# Side-chain substitutions in a nanobody directed at a DUF2853 protein

A binder to this largely helical site on a DUF2853 domain-containing protein from Pseudomonadota faced a mixed chemical problem. Exposed aliphatic side chains lay among amides, carboxylates and lysines, so covering the nonpolar surface risked stripping water from polar groups that would then need new partners.

Target sequence: MADISEYKEALAKHTASINDAALAKMASTYALVMSNRDARNVSCGDAAEKETVRNNFLKKKLGLTDADADLDAAVEAVCVTMKEERMKNRIVFYYLLAEKYNKLGVFA

Starting nanobody: EVQLVESGGGLVQPGGSLRLSCAASGRTISTYDLAWYRQAPGKGRELVAGINSDGGTVYADSVKGRFTISRDNAKNTLYLQMNSLRPEDTAVYYCAAVRWDRYRDGDPEDWDKFYWGQGTLVTVSS

Co-folded model of the target and the binder:
Amino acid sequence: MADISEYKEALAKHTASINDAALAKMASTYALVMSNRDARNVSCGDAAEKETVRNNFLKKKLGLTDADADLDAAVEAVCVTMKEERMKNRIVFYYLLAEKYNKLGVFA
Amino acid sequence: EVQLVESGGGLVQPGGSLRLSCAASGRTISTYDLAWYRQAPGKGRELVAGINSDGGTVYADSVKGRFTISRDNAKNTLYLQMNSLRPEDTAVYYCAAVRWDRYRDGDPEDWDKFYWGQGTLVTVSS
Repeated sequence: MADISEYKEALAKHTASINDAALAKMASTYALVMSNRDARNVSCGDAAEKETVRNNFLKKKLGLTDADADLDAAVEAVCVTMKEERMKNRIVFYYLLAEKYNKLGVFA
Repeated sequence: EVQLVESGGGLVQPGGSLRLSCAASGRTISTYDLAWYRQAPGKGRELVAGINSDGGTVYADSVKGRFTISRDNAKNTLYLQMNSLRPEDTAVYYCAAVRWDRYRDGDPEDWDKFYWGQGTLVTVSS
């Protein structure tokens, strides 16, 4: 199982209960992207990247059918939640989105 | 357009070693993140090892300490040294290349973002 201790520390700032199995699966699924300095963080100042999170993570990976405006609002809400983190770790960001929509089971 | 061709697979006894190669053509791979994935019968494709354009590496827990990924940008080639092979390492091994400038979510299940080789079979059996 992938080492998730770093992600758990970061998540503990934003959520009371962490699903370790889902987090471990996310860490393994995204291991390649997390090895890349440019890709490991989500840029909340980049509208194109936020659209990619909506389309590829929320719609495609999580299977959500919510309106684009609602999904964009959810992405922005996580940006606000993580506002104190200068570097917004992609796994932490994605975990918070999946938790919001009760979709952590996609990773179990 | 990047084309990838794997070689070096074969039949090997448990505890043995193999070295896989992936020759790239069409474009220089120096700016690409490169990876080896594997797929065992009846299972999904899983990451084995990755090496980014800066040389940083990542390994699946199941292969750490046994496998070593490397790249030779001058030869446009990716390698996987596989030591202490086990029956559970039996799979088709695929070379993959990706650039993250367009694909920031990095979803490994979005195969269209990647260039893929045809695969090379590794069988570990006594």

All structures and binding effects were computed, reflecting a prediction model's assessment of the interface rather than measurement. Each design mutated the best nanobody so far, called the working design, and was compared with it. Residues are numbered sequentially along each chain, not by an antibody scheme.

## Lys113→Leu

With Lys113→Leu in CDR3, the nanobody was about as likely to bind as before, by the model. The lysine had only grazed target Asn56, and leucine found no steady partner. Binder Asp105 also lost contact with that asparagine, at no evident cost. The starting design was retained.

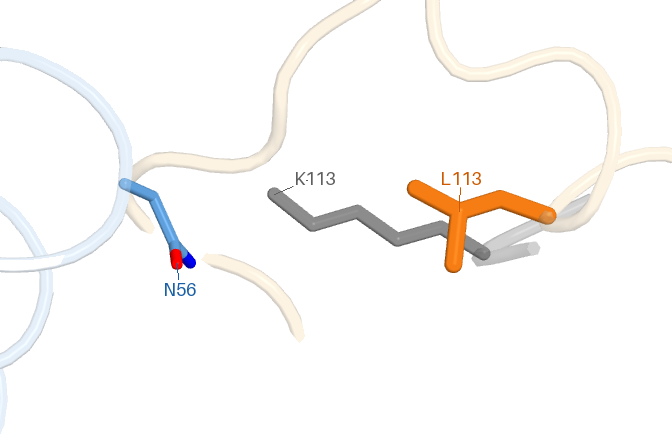
Lys113→Leu near target Asn56, with the old side chain gray, the new one orange and target residues blue. Each close-up shows one of several predicted models, with close polar atoms joined by dashes; the text follows the consensus of the predictions, so the two can differ.

## Pro108→Val and Asp110→Val

The CDR3 pair Pro108→Val and Asp110→Val underperformed in silico. Proline had rested against target Thr29 and Tyr30, while aspartate had formed a salt bridge with target Lys60. The variant could not be placed reliably, and the loss of either backbone restraint or charge may have been responsible.

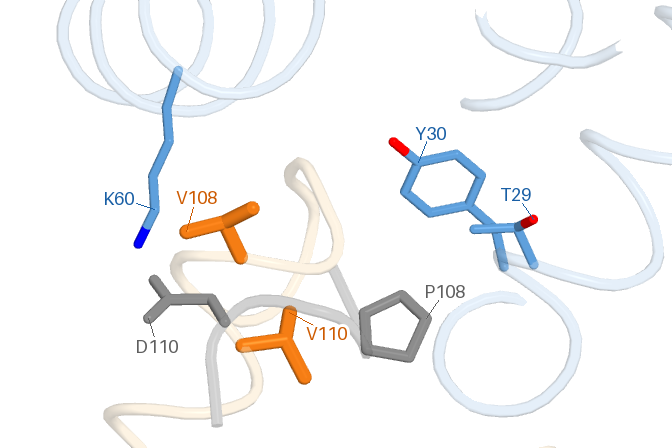
Pro108→Val and Asp110→Val, overlaid on the earlier pose, with target Thr29, Tyr30 and Lys60.

## Glu109→Asp

Glu109→Asp in CDR3 outperformed the start in silico and became the working design. Both acids formed a salt bridge with target Lys61, while binder Val58 lost contact with target Ala31. Being one methylene shorter, aspartate may have sacrificed less freedom in pairing, although the contacts alone did not explain the gain.

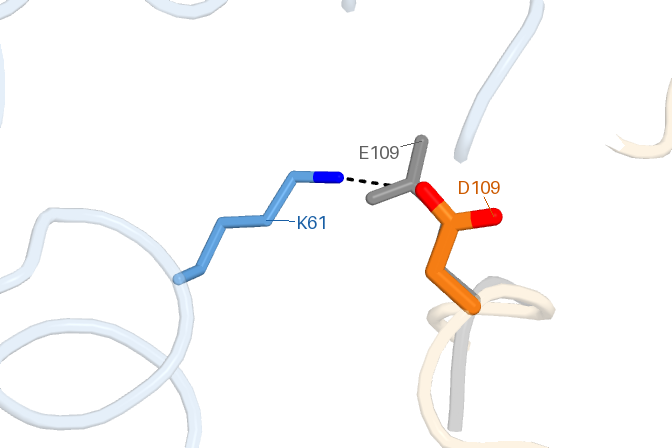
Glu109→Asp beside target Lys61.

## Gly50→Val, Val58→Leu, Trp100→Glu and Asp105→Val

Combining Gly50→Val and Val58→Leu in CDR2 with Trp100→Glu and Asp105→Val in CDR3 made binding far less likely, by the model. No dependable pose emerged. On the target, the glycine had skimmed Leu32, the valine had met Met1 and Ser35, and the aspartate had touched Asn56. Tryptophan had covered target Leu32, Val33, Asn36 and Ala39, a mostly nonpolar patch probably ill suited to glutamate, though that mutation was not isolated.

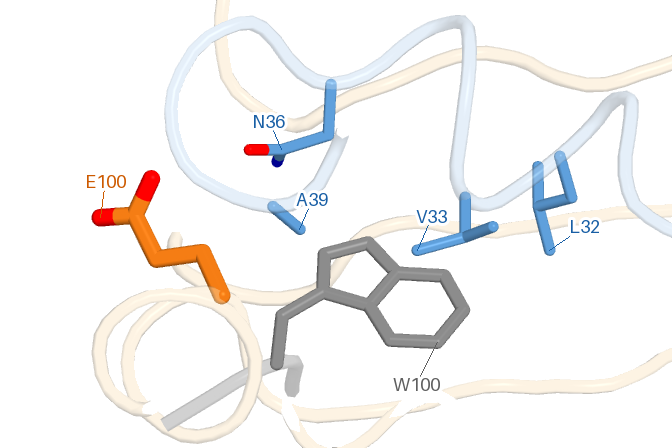
Trp100→Glu, overlaid on the earlier pose, with target Leu32, Val33, Asn36 and Ala39.

## Leu34→Ser, Val98→Ser, Tyr103→Met and Asp110→Ile

A design carrying Leu34→Ser in CDR1 and Val98→Ser, Tyr103→Met and Asp110→Ile in CDR3 underperformed greatly in silico. Position 110 exchanged its salt bridge to target Lys60 for packing against target Asn56. The other three positions had little or no target contact before or after, but the serines may have weakened the nanobody's internal packing. Target Leu32 lost contact with binder Leu47 and Trp100, meeting binder Asp33 instead.

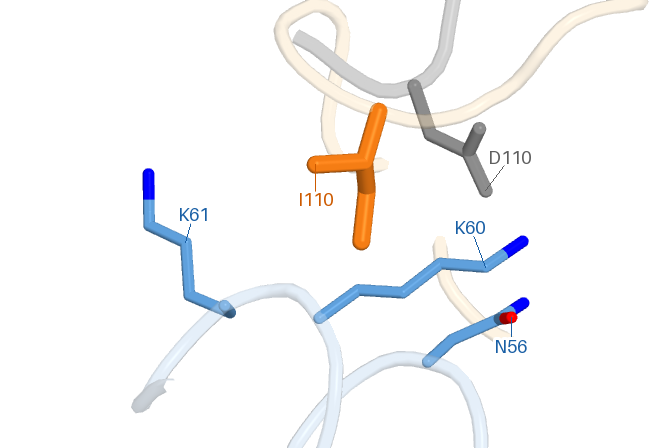
Asp110→Ile with target Asn56, Lys60 and Lys61.

## Gly106→Met

By the model, Gly106→Met in CDR3 left the nanobody less likely to bind. Glycine had brushed target Thr29, Tyr30 and Val33, whereas methionine lay against target Val33, Ala39 and Arg90. The pose shifted and binder Trp100 lost target Ala39, suggesting that the added bulk competed with existing packing.

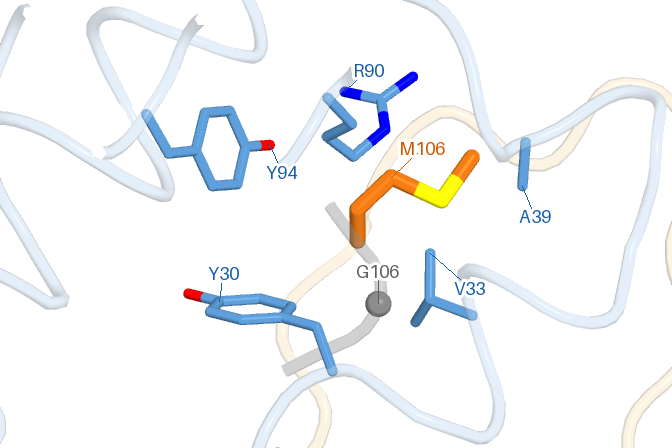
Gly106→Met among target Tyr30, Val33, Ala39, Arg90 and Tyr94.

## Val58→Ile and Asp112→Tyr

Together, Val58→Ile in CDR2 and Asp112→Tyr in CDR3 underperformed by a wide margin in silico. Valine had contacted target Met1 and Ser35, and aspartate had just reached target Lys60. Crowding or the loss of an acid near that lysine could have contributed, but no trustworthy pose was available to distinguish them.

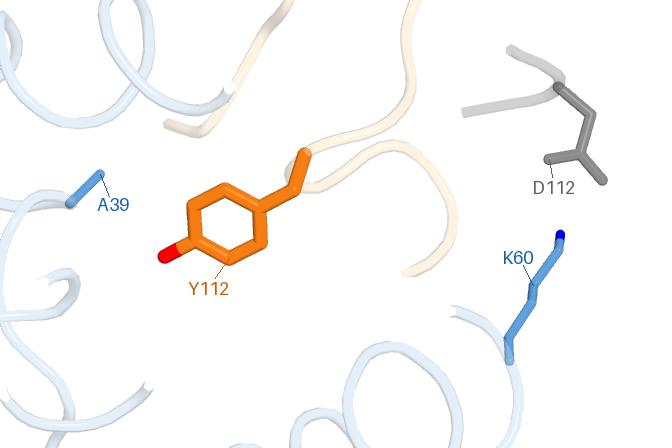
Asp112→Tyr, overlaid on the earlier pose, with target Ala39 and Lys60.

## Asp105→Pro, Asp107→Glu, Pro108→Leu and Phe114→Met

The CDR3 mutations Asp105→Pro, Asp107→Glu, Pro108→Leu and Phe114→Met gave a design much less likely to bind, by the model. In a shifted pose, position 105 moved from target Asn56 to Ala39 and Glu49, and position 107 traded its salt bridge with target Lys61 for contact with target Thr52. Position 108 remained peripheral. Methionine only grazed target Leu32, where phenylalanine had packed, and binder Leu47 and Trp100 also lost that leucine. Both charge pairing and nonpolar burial therefore appeared to suffer.

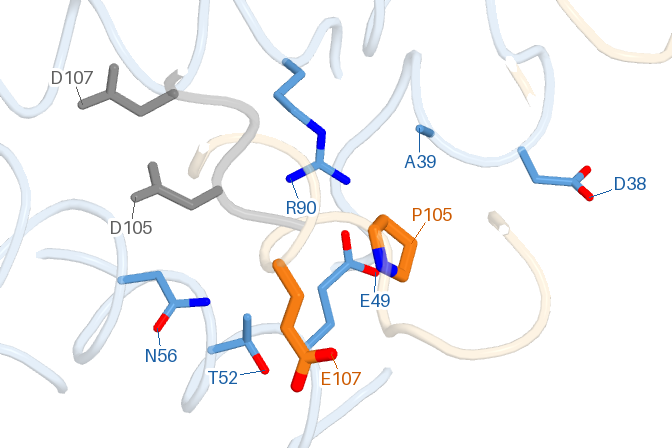
Asp105→Pro and Asp107→Glu near target Ala39, Glu49, Thr52 and Asn56, with the earlier binder overlaid on the new pose.

## Asn52→Leu

Asn52→Leu in CDR2 roughly matched the working design in silico and was not kept. A hydrogen bond to the backbone of target Ser35 gave way to packing against the same residue, which may have offset the loss.

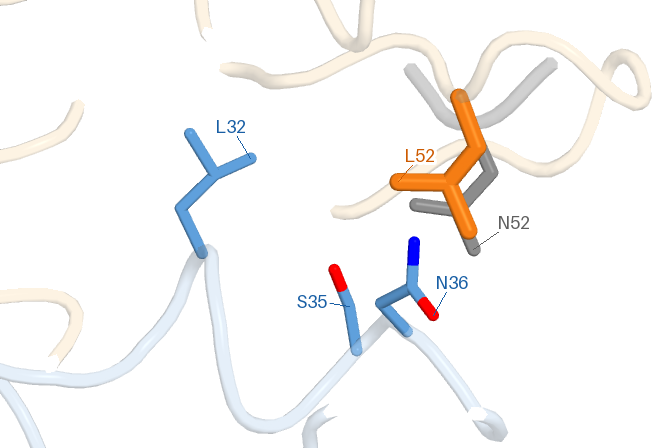
Asn52→Leu with target Leu32, Ser35 and Asn36.

## Tyr103→Leu and Asp105→Asn

Introducing Tyr103→Leu and Asp105→Asn into CDR3 made binding less likely, by the model. Leucine reached target Leu32 and Val33, whereas tyrosine had lacked a steady partner, and position 105 replaced packing on target Asn56 with a backbone hydrogen bond. However, binder Asp33 lost its hydrogen bond to target Asn36. That loss, or the removal of a negative charge, may have outweighed the new contacts.

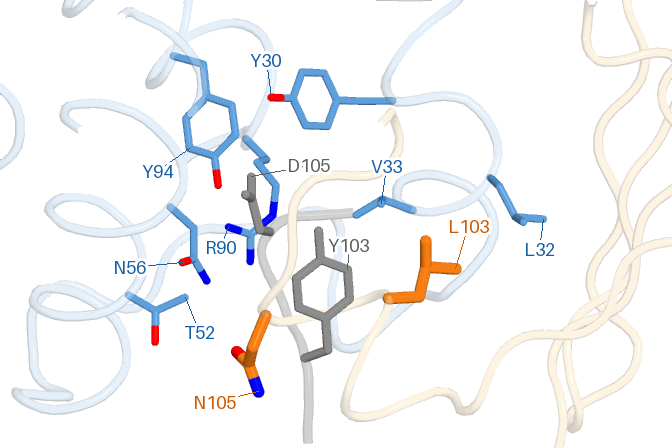
Tyr103→Leu and Asp105→Asn near target Leu32, Val33 and Asn56.

## Trp100→Gly

The single CDR3 mutation Trp100→Gly underperformed severely in silico. It removed the indole that had spanned target Leu32, Val33, Asn36 and Ala39, and the model no longer settled on a pose. This implied that a side chain here anchored the interface.

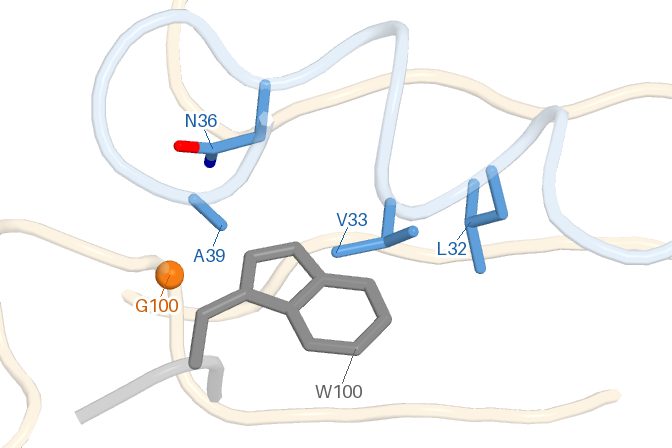
Trp100→Gly, overlaid on the earlier pose, with target Leu32, Val33, Asn36 and Ala39.

## Gly50→Tyr, Tyr103→Phe, Asp109→Gly and Phe114→Asp

With Gly50→Tyr in CDR2 and Tyr103→Phe, Asp109→Gly and Phe114→Asp in CDR3, the nanobody was far less likely to bind, by the model. Its placement was uncertain. Tyr103 had made no steady contact, but Asp109 had paired with target Lys61, and Gly50 and Phe114 had bordered target Leu32. Removing the salt bridge and putting bulk or charge beside that leucine were all plausible causes.

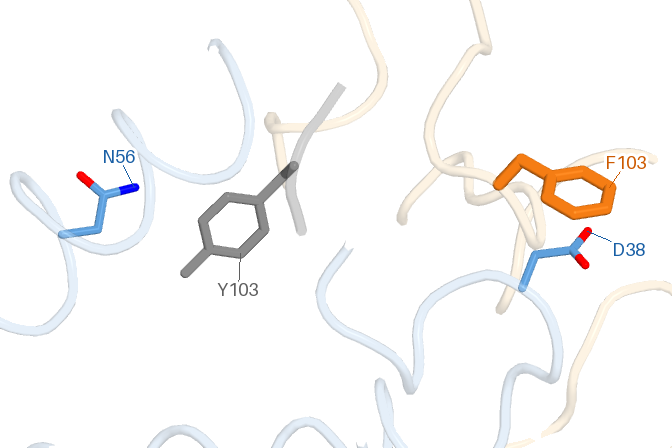
Tyr103→Phe, overlaid on the earlier pose, with target Asp38 and Asn56.

## Trp100→Leu

Trp100→Leu performed about level with the working design in silico and was not adopted. Leucine retained target Leu32, Val33 and Asn36 but not Ala39. Elsewhere, binder Asp105 met target Tyr94, and binder Lys113 approached the like-charged target Lys60. Given the result with glycine, position 100 seemed to need hydrophobic bulk, though not necessarily a ring.

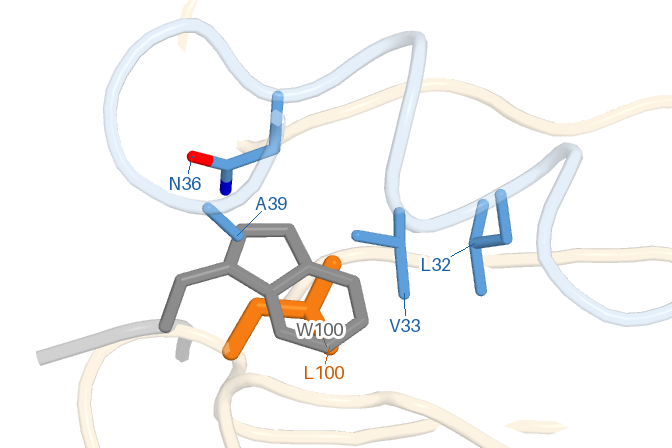
Trp100→Leu with target Leu32, Val33, Asn36 and Ala39.

## Pro108→Val

On its own, Pro108→Val in CDR3 made the design far less likely to bind, by the model. Proline had only lightly touched target Thr29, while valine packed against target Tyr30 and Val33. Binder Asp54 gained a salt bridge with target Arg37, but binder Trp100 lost target Leu32. Proline's value thus probably lay in shaping the loop.

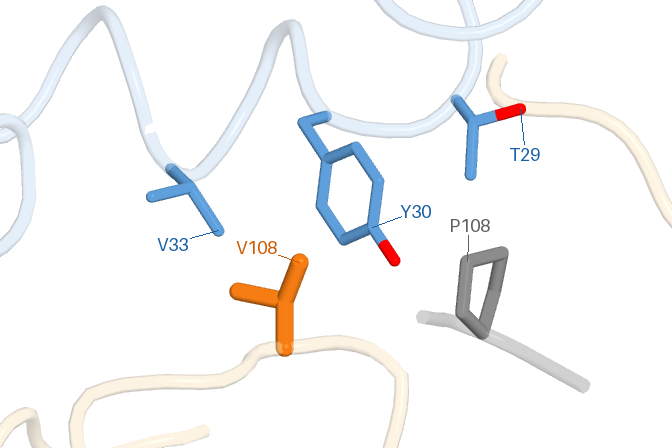
Pro108→Val near target Thr29, Tyr30 and Val33, with the earlier binder overlaid on the new pose.

## Trp100→Phe and Arg104→Ala

Trp100→Phe with Arg104→Ala, both in CDR3, outperformed the working design in silico and replaced it. Phenylalanine preserved the tryptophan's contacts. Arginine had made hydrogen bonds involving backbone atoms with target Asp38 and Arg90, whereas alanine merely skimmed target Asn56. Binder Arg102 and Tyr103 gained backbone hydrogen bonds to target Thr52 and Asn56, respectively, and binder Asp105 packed against target Tyr94. Removing a long cation near target Arg90 may have let the loop settle, but neither mutation was tested alone.

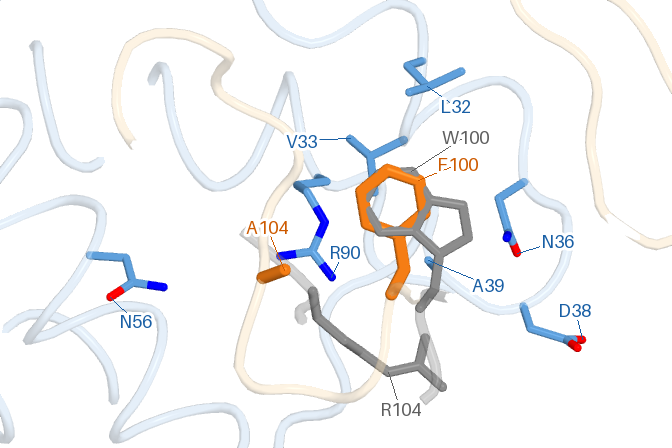
Trp100→Phe and Arg104→Ala near target Leu32, Val33, Asp38, Asn56 and Arg90.

## Phe100→Trp, Tyr103→Gln, Asp105→Thr and Lys113→Glu

The CDR3 set Phe100→Trp, Tyr103→Gln, Asp105→Thr and Lys113→Glu made binding more likely, by the model, and was carried forward. Tryptophan covered the same patch as phenylalanine, and position 103 lost its backbone hydrogen bond to target Asn56. Threonine maintained packing and hydrogen bonding with target Tyr94 while adding contact with target Asn56. Glutamate hydrogen-bonded to that asparagine and replaced a positive charge near target Lys60. Relief of repulsion may have helped, although the contributions could not be separated.

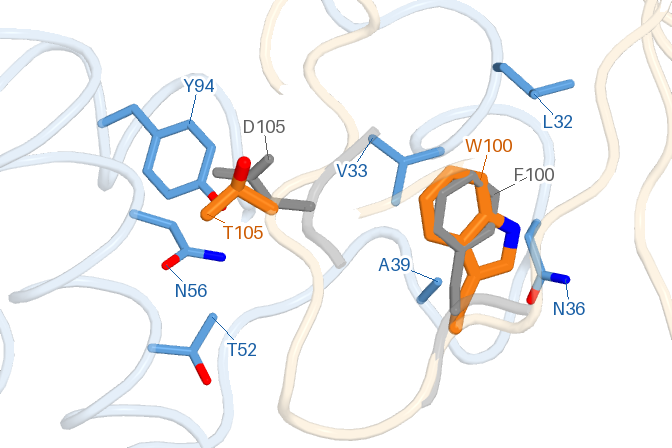
Asp105→Thr and Phe100→Trp near target Leu32, Val33, Asn56 and Tyr94.

## Arg102→Ser

Arg102→Ser in CDR3 left performance in silico essentially unchanged, so the working design stood. Arginine had lain against target Asp46, Ala48 and Glu49, with a salt bridge to the aspartate and a backbone hydrogen bond to target Thr52. Serine kept none of these, and binder Glu113 lost its bond to target Asn56. The contacts did not explain why this cost so little.

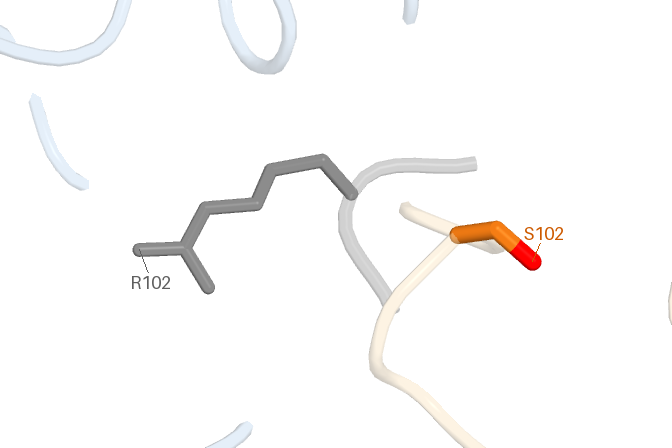
Arg102→Ser, with the earlier binder overlaid on the new pose.

## The resulting interface

The best design combined Tyr103→Gln, Arg104→Ala, Asp105→Thr, Glu109→Asp and Lys113→Glu. It far outperformed the start in silico, with a confidently predicted interface.

Final nanobody: EVQLVESGGGLVQPGGSLRLSCAASGRTISTYDLAWYRQAPGKGRELVAGINSDGGTVYADSVKGRFTISRDNAKNTLYLQMNSLRPEDTAVYYCAAVRWDRQATGDPDDWDEFYWGQGTLVTVSS

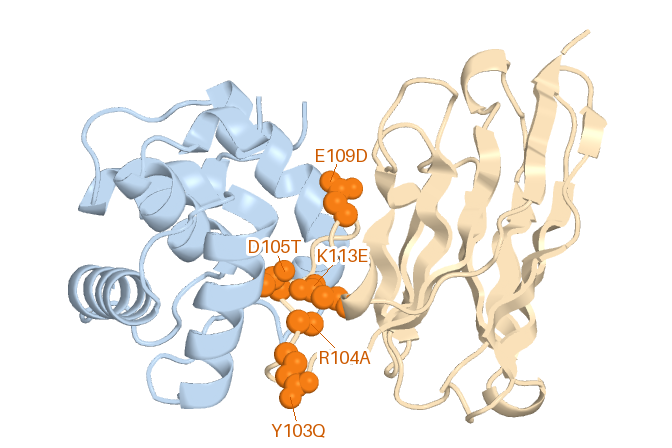
The final complex, with the target pale blue, the binder pale orange and side chains differing from the start as orange spheres.

The predictions favored a substantial hydrophobic side chain at binder position 100, over target Leu32, Val33 and Asn36, where tryptophan, phenylalanine and leucine all served. Binder Ala35 and framework Leu47 also covered target Leu32, and binder Asp33 hydrogen-bonded to target Asn36. Opposite target Lys60 and Lys61, the model favored acids: binder Asp107 and Asp109 paired with Lys61, and binder Asp110 and Asp112 with Lys60.

Gly106 and Pro108 were preferred in the binder loop, probably for fit and shape, while Ala104, Thr105 and Glu113 were supported only in combinations. Positions 52, 102 and 113 each tolerated a single substitution. The predictions argued against stripping position 100 of its side chain, enlarging position 106 or replacing Pro108, even for extra contacts. Less directly, they disfavored removing the acids that faced the target's lysines or introducing new charge over its nonpolar patch.